# Mutating a minibinder against a Bacillota PRC-barrel protein

The starting design was a 90-residue minibinder that lay with its first strand against an edge strand of the target, a PRC-barrel domain-containing protein from a Bacillota bacterium. All structures and binding effects described here were computed, not measured.

Target: MCLNKELKDKSEKPVALIRSKDLKDIKVINKDLIEIGEIEDIIVDYNHGVLAYAVVSIENILNEKLHIIPWQCFEFNPIENAFELKVEKDKLKKAPSFNKGEWPDFQDLKWQTDIHTYYAITPYWRVQGEHVG

Starting binder: SYREDLRLVRVILKRYREGGEEKYALVIVKRKGVDISEEDFEEVAERVMAHLVGSEIFEDADAIRVIRPSGEVREYSKEEAREIARRVRQ

The two are predicted to dock like this:
């Protein structure tokens, strides 16, 4: 199950900035702090002004299989300097994956909806009512 | 504690092939830049291994590998890891 980062958590978070190029190769860890992969790319929805997905290499050695995972499934762990993926391993094993160089069509709304359904996340374009400047 | 031990070592899930089958190892290795003796590393690695044996991800793993500061790699079967965990927890 993917942890849903809906706006129900009203706690304010401090400003946290990182250059997009510095997100590449950051480790992805699970709830037990085990490194299970790394960030390969970040997909931005430029109309909504948000990070939509992280592209993750779960099987580092092969680097052949990539997963597109909603950004809401990640939480930064500053102690580990890593992103914690809030998805259970069995769910990730069955997740859609693709080979490097065979990217899905980003303009296809159906697969984007299917991805959010798979991870049990309300699509970000239906949760946020306003653009943030 | 486990979190304190992870300041000294990393735990990495690695996929490999054996006999045409995909398998997974949990790899314990010293963090880059950490200065730790072989003896202290062994103690930390065994405590970390004991924690991993109790984790859900261990059930899906096929082996644990420990990379010593010397570079030597030791592989443990899940049963060997369980034996170490029992000893460490006494």

The binder's Val11 and Leu13 formed backbone hydrogen bonds with target Glu35. Binder Val11, Leu26, Leu52 and Ile57 surrounded target Ile34, while binder Leu6 touched target Leu33. Around the rim, binder Arg10, Arg15, Arg31 and Glu56 formed salt bridges with target Glu35, Glu59, Glu80 and Lys31, respectively, and binder Asp60 paired with target Lys89 and Lys93.

Each round mutated the best binder so far, called the reference, and was compared with it.

## Round 1: Arg10Glu + Glu56Asp + Ile57Ser

This variant's predicted binding outperformed the starting design's, making it the reference. Binder Ser57 traded packing against target Ile34 for hydrogen bonds to target Asn30 and Asp32, and binder Asp56 kept the salt bridge to target Lys31. Binder Glu10 put a negative charge beside target Glu35, where arginine had paired with it. The new hydrogen bonds may have outweighed that, but no mutation was isolated.

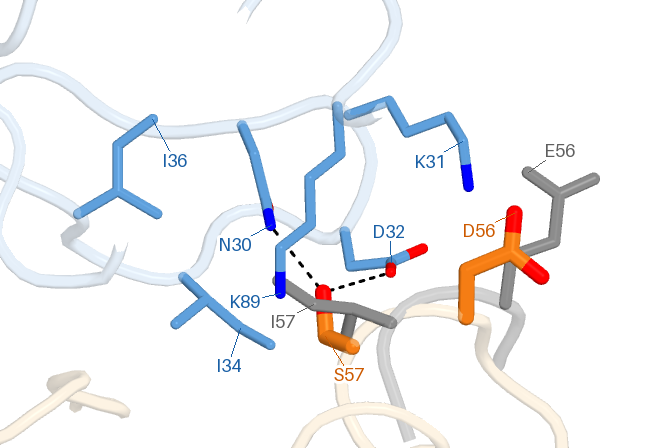
Ile57Ser and Glu56Asp near target Asn30, Lys31, Asp32 and Ile34, with old side chains gray, new ones orange and target residues blue. In every panel, a dashed line is a polar contact in that particular model; the text counts only contacts that most of the models share.

## Round 2: Leu13Glu + Arg15Lys

The prediction for this pair was a probable wash, so the reference stayed. Binder Glu13 kept its backbone bond and its contact with target Ile36, and added a salt bridge to target Lys89. Binder Lys15 paired with target Glu59. However, binder Asp60 lost its bridge to Lys89, and binder Arg31 its bridge to target Glu80, so gains and losses may have cancelled.

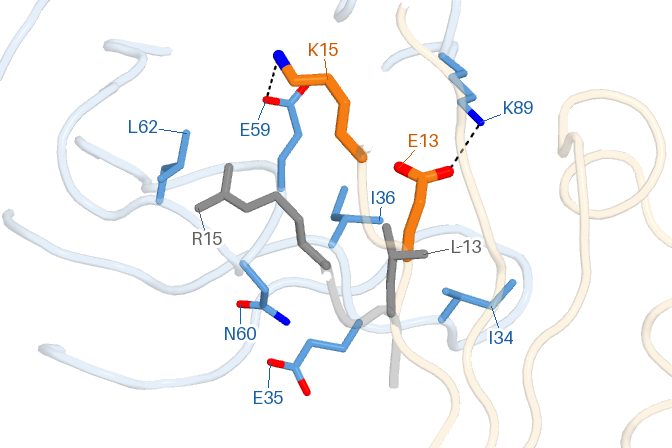
Leu13Glu and Arg15Lys with target Glu35, Ile36, Glu59 and Lys89.

## Round 3: Leu6Met + Glu10Arg

With these mutations, the modelled hold on the target tightened, and both were carried forward. Restoring binder Arg10 turned the like-charge encounter with target Glu35 back into a salt bridge, a plausible source of the gain. Binder Met6 touched target Leu33 as leucine had, and its own contribution was unclear. Elsewhere, binder Arg15 paired with target Glu64, while binder Asp56 lost its bridge to target Lys31.

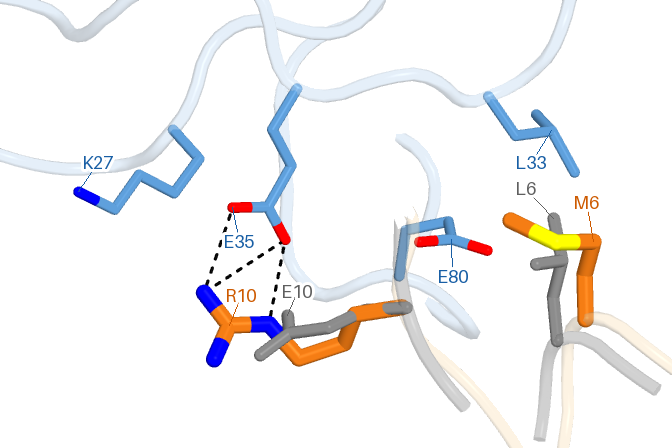
Leu6Met and Glu10Arg with target Lys27, Leu33 and Glu35.

## Round 4: Arg15Asp + Leu26Val

This variant underperformed the reference in predicted binding and was dropped. Binder Asp15 gave up the bridge to target Glu64, instead touching target Asn60 and hydrogen-bonding to the backbone of target Ile61. The smaller binder Val26 still reached target Ile34. The pose shifted, and binder Tyr2 and Met6 lost their contacts with target Asp32 and Leu33. Either an acid beside an acidic loop or reduced bulk at Ile34 could have been responsible.

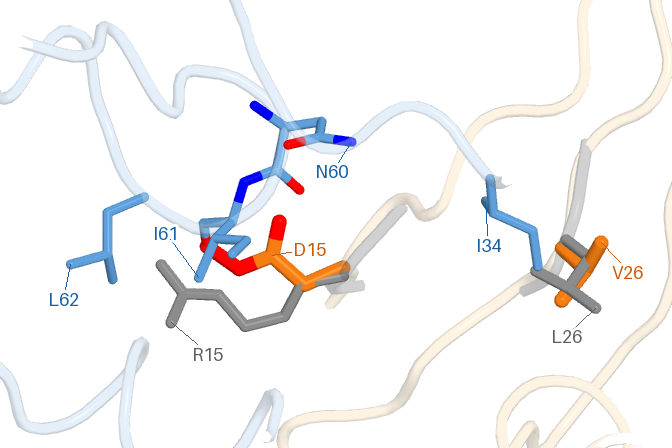
Arg15Asp and Leu26Val near target Ile34, Asn60 and Ile61, with the old binder laid onto the new pose.

## Round 5: Val11Tyr + Glu22Leu

The computed outcome was a probable severe impairment, and the reference stood. The complex could not be modelled with confidence, leaving no new contacts to interpret. Binder Glu22 had only grazed target Leu62, whereas binder Val11 had sat against target Ile34 within the strand pairing. A bulky ring in that central spot was the likelier culprit.

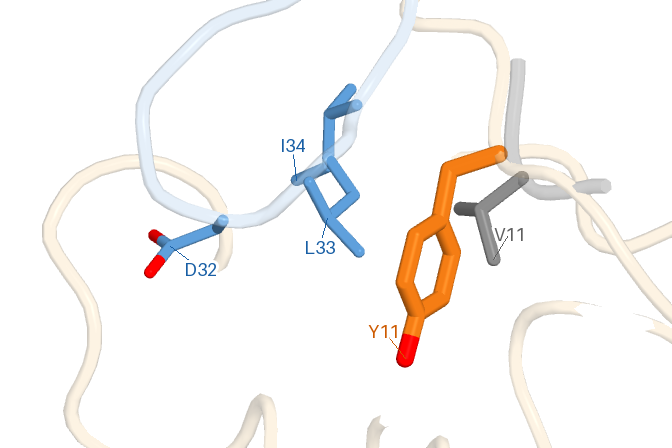
Val11Tyr beside target Asp32, Leu33 and Ile34.

## Round 6: Met6Trp + Ser57Asp

Here the predicted hold loosened sharply, and neither mutation was kept. Binder Asp57 retained the hydrogen bond to target Asn30 but brought a negative charge close to target Asp32 and against hydrophobic Ile34. Binder Trp6 still touched target Leu33, although nearby binder Tyr2 lost its bond to the Asp32 backbone. Charge repulsion and the bulk of tryptophan were both plausible causes.

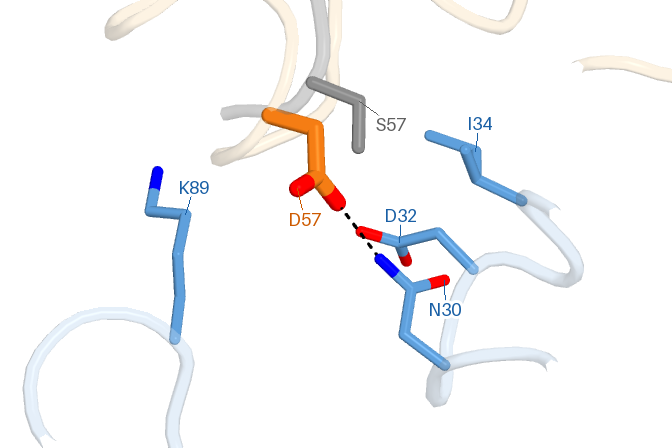
Ser57Asp among target Asn30, Asp32, Ile34 and Lys89.

## Round 7: Val11Thr

The Val11Thr variant's modelled binding fell short of the reference's, so valine stayed. Threonine is shaped like valine, with a hydroxyl replacing one methyl. It preserved the backbone pairing with target Glu35 and hydrogen-bonded to the backbone of target Leu33, but no longer packed against target Ile34. This single mutation suggested that nonpolar contact was worth more here than the added hydrogen bond.

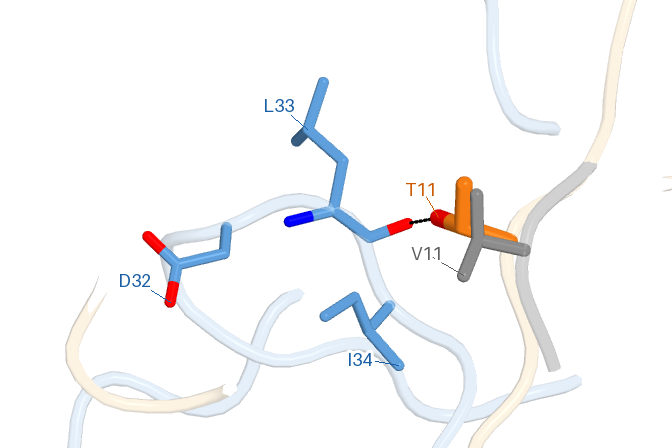
Val11Thr beside target Leu33 and Ile34.

## Round 8: Tyr24Gln + Leu26Ile + Asp56Gln

This combination came out as a probable impairment in the predictions and was set aside. Binder Tyr24 had rested against target Asn60 and Leu62, whereas glutamine merely brushed target Glu59. Binder Ile26 and Gln56 maintained contact with target Ile34 and Lys89, respectively. Lost packing on the target loop may have mattered, although binder Arg15 and Asp60 also lost salt bridges.

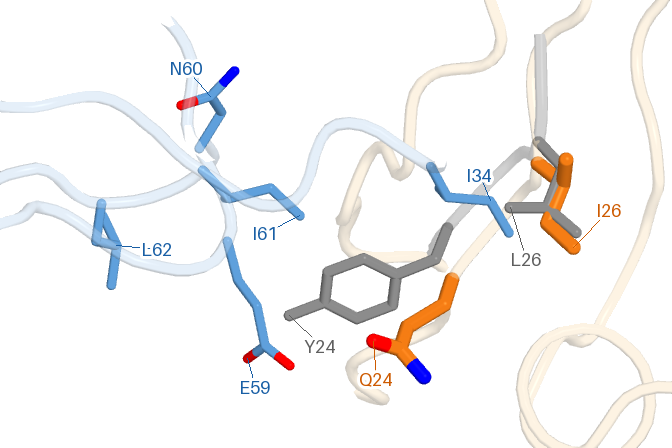
Tyr24Gln and Leu26Ile with target Ile34, Glu59, Asn60 and Leu62.

## Round 9: Phe41His + Tyr76Phe

With this pair, the expected hold was essentially unchanged, as was the reference. Neither binder position made consistent contact with the target before or after mutation, which fitted the neutral result.

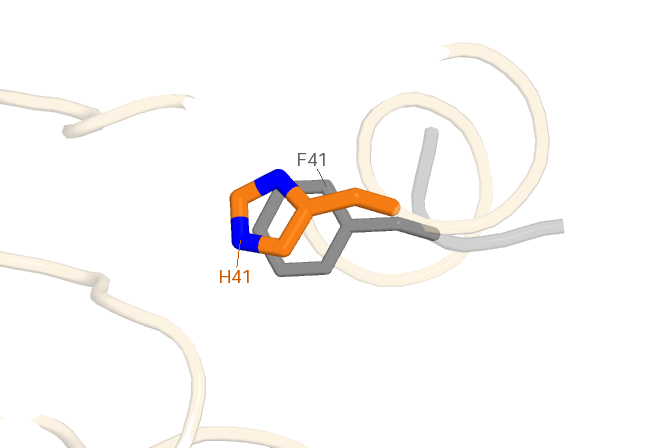
Phe41His, with no target residue close enough to be drawn.

## Round 10: Val11Thr + Leu13Phe + Arg15His

This variant was predicted to bind less well than the reference and was discarded. The backbone bonds to target Glu35 survived, but binder Thr11 again lost target Ile34, and binder Phe13 lacked leucine's contact with target Asn60. Binder His15 touched target Asn60 and Ile61 in place of the Glu64 salt bridge. Because Val11Thr had been unfavorable alone, the other two mutations could not be judged.

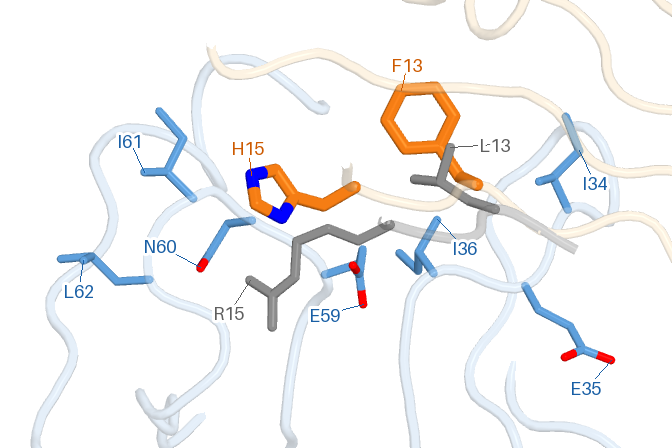
Leu13Phe and Arg15His with target Glu35, Ile36, Asn60 and Ile61.

## Round 11: Val11Ile + Arg15Gln

The modelling made this a probable wash, leaving the reference in place. Binder Ile11 preserved both the packing against target Ile34 and the backbone pairing, consistent with a preference for a modest aliphatic side chain. Binder Gln15 exchanged the bridge to target Glu64 for a hydrogen bond to target Asn60, suggesting that a positive charge was not essential there.

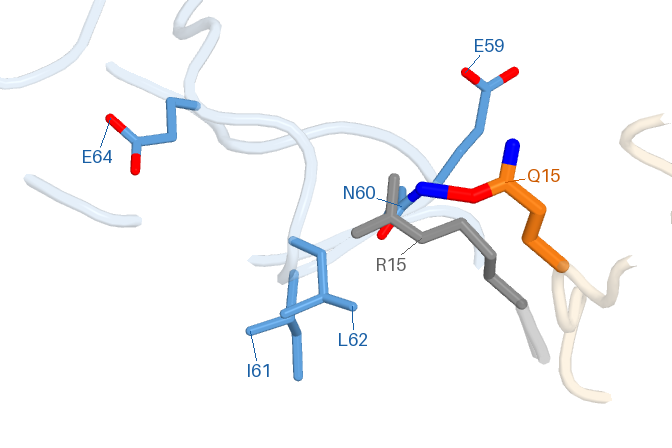
Arg15Gln near target Glu59, Asn60 and Glu64.

## Round 12: Gly54Asn + Ser57Leu

These mutations tightened the computed hold and gave a new reference. Binder Leu57 gave up serine's hydrogen bond to target Asn30 and packed against both target Ile34 and Lys89, whose long side chain offers nonpolar surface. That packing was a reasonable explanation for the gain. Binder Asn54 made no lasting target contact, though it could have helped indirectly by altering the local backbone.

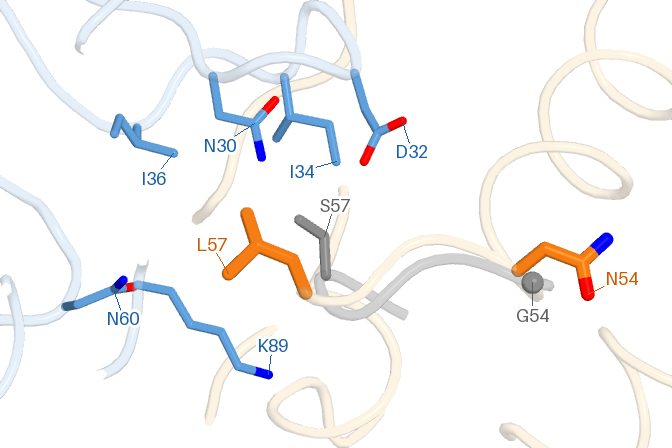
Ser57Leu and Gly54Asn with target Asn30, Asp32, Ile34 and Lys89.

## Round 13: Met6Leu + Asp56Glu + Leu57Ile

This variant, which restored three starting residues, badly underperformed the reference in predicted binding and was dropped. Binder Ile57 touched target Ile34 but not Lys89. Binder Glu56 lost aspartate's packing against Lys89 and its bridge to target Lys31, while remaining near acidic target Glu88. Binder Leu6 still met target Leu33. Together, these conservative swaps seemed to spoil a close fit around Lys89.

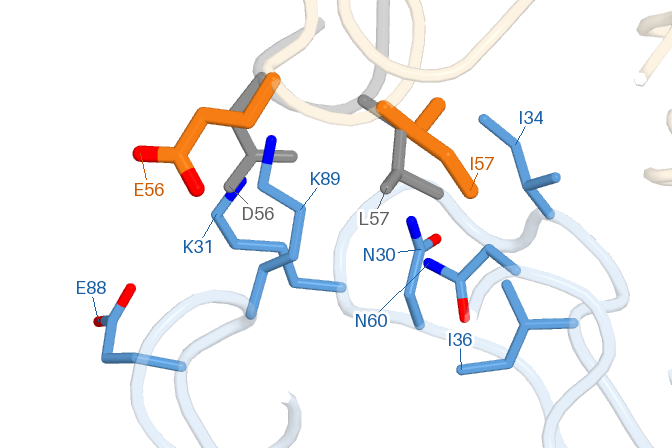
Asp56Glu and Leu57Ile with target Lys31, Ile34, Glu88 and Lys89.

## Round 14: Val11Tyr + Arg15Tyr

The prediction was a probable major impairment, so the reference remained. No reliable binding arrangement emerged. Binder Arg15 had been touching target Asn63, and its replacement may have contributed. Still, both variants with tyrosine at binder position 11 had now ended this way, pointing to crowding beside target Ile34.

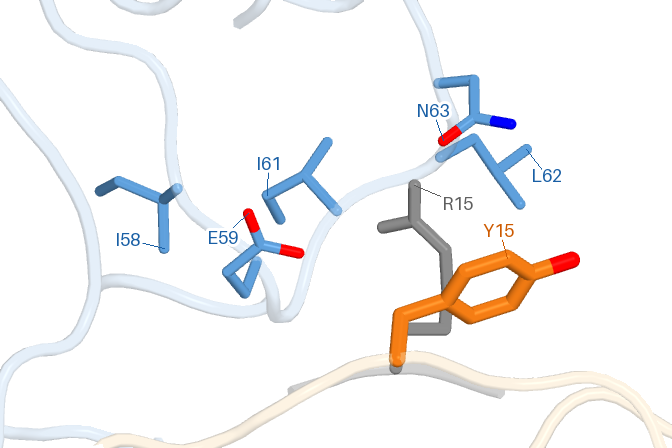
Arg15Tyr near target Glu59, Ile61, Leu62 and Asn63, with the variant laid onto the earlier design's pose.

## Round 15: Tyr24Leu

With Tyr24Leu, the predicted hold tightened, and this variant became the reference. Tyrosine had been touching target Glu59, whereas leucine packed against target Asn60 and Ile61. Binder Arg15 also gained backbone-mediated hydrogen bonds with target Glu59 and Asn60. This mutation earned the credit alone, probably because a compact hydrophobic side chain fitted the loop better than a ring.

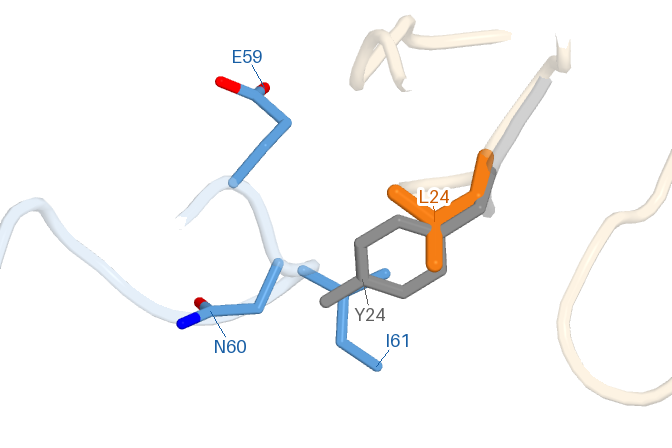
Tyr24Leu against target Glu59, Asn60 and Ile61.

## Round 16: Arg10Met + His51Asp + Glu59Tyr

This variant's expected binding fell below the reference's, and it was not kept. Binder Met10 touched target Glu35 but could not form a salt bridge. Binder Asp51 lost histidine's hydrogen bond to target Asp32, and binder Tyr59 only skimmed target Lys89, where glutamate had paired with it. Each mutation removed a polar interaction, so any could have contributed.

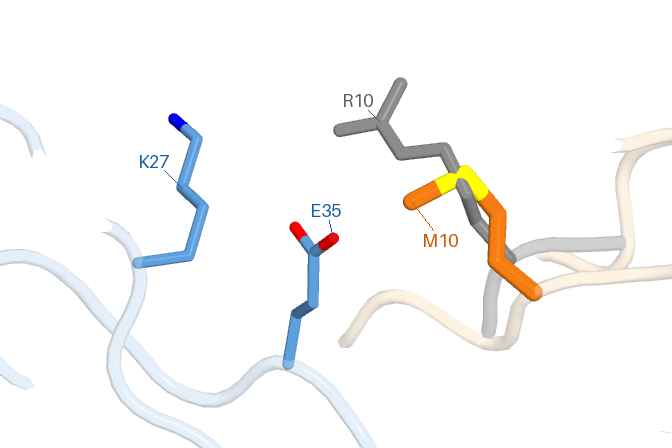
Arg10Met beside target Lys27 and Glu35.

## The resulting design

The best design came from round 15 and differed from the start by Leu6Met + Tyr24Leu + Gly54Asn + Glu56Asp + Ile57Leu. Its predicted binding was far better than the starting design's, with a confidently modelled interface.

Final binder: SYREDMRLVRVILKRYREGGEEKLALVIVKRKGVDISEEDFEEVAERVMAHLVNSDLFEDADAIRVIRPSGEVREYSKEEAREIARRVRQ

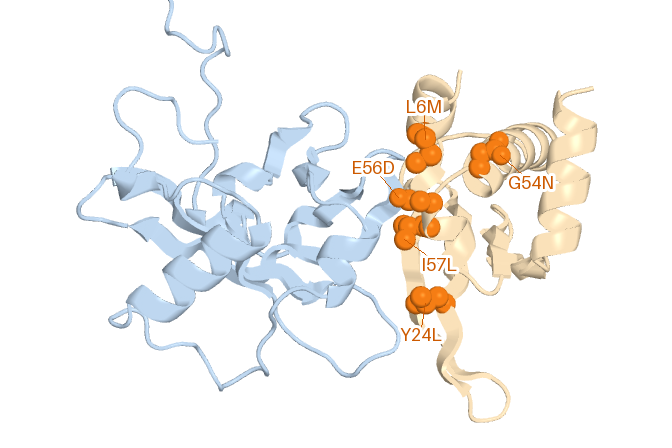
The final complex, with the target pale blue, the binder pale orange and side chains that differ from the start as orange spheres.

## What this target wants from a binder

The predictions favored strand pairing between binder positions 11 and 13 and target Glu35, backed by a hydrophobic cluster around target Ile34. Binder position 11 suited valine and apparently isoleucine, with leucines at 26, 52 and 57 completing the cluster. Leucine at 57 also reached target Lys89, and leucine at 24 fitted target Asn60 and Ile61.

At the rim, the favored binder placed Met6 against target Leu33, Arg10 opposite target Glu35, and His51 beside target Asp32. Its Asp56, Glu59 and Asp60 complemented target Lys31, Lys89 and Lys93. Binder position 15 appeared to accept long polar side chains such as arginine, lysine or glutamine.

The clearest things to avoid were threonine or tyrosine at binder position 11. With less certainty, since these mutations came in combinations, the predictions also disfavored aspartate at 15, 51 or 57, glutamine at 24, and returning the Asp56 and Leu57 pair to glutamate and isoleucine.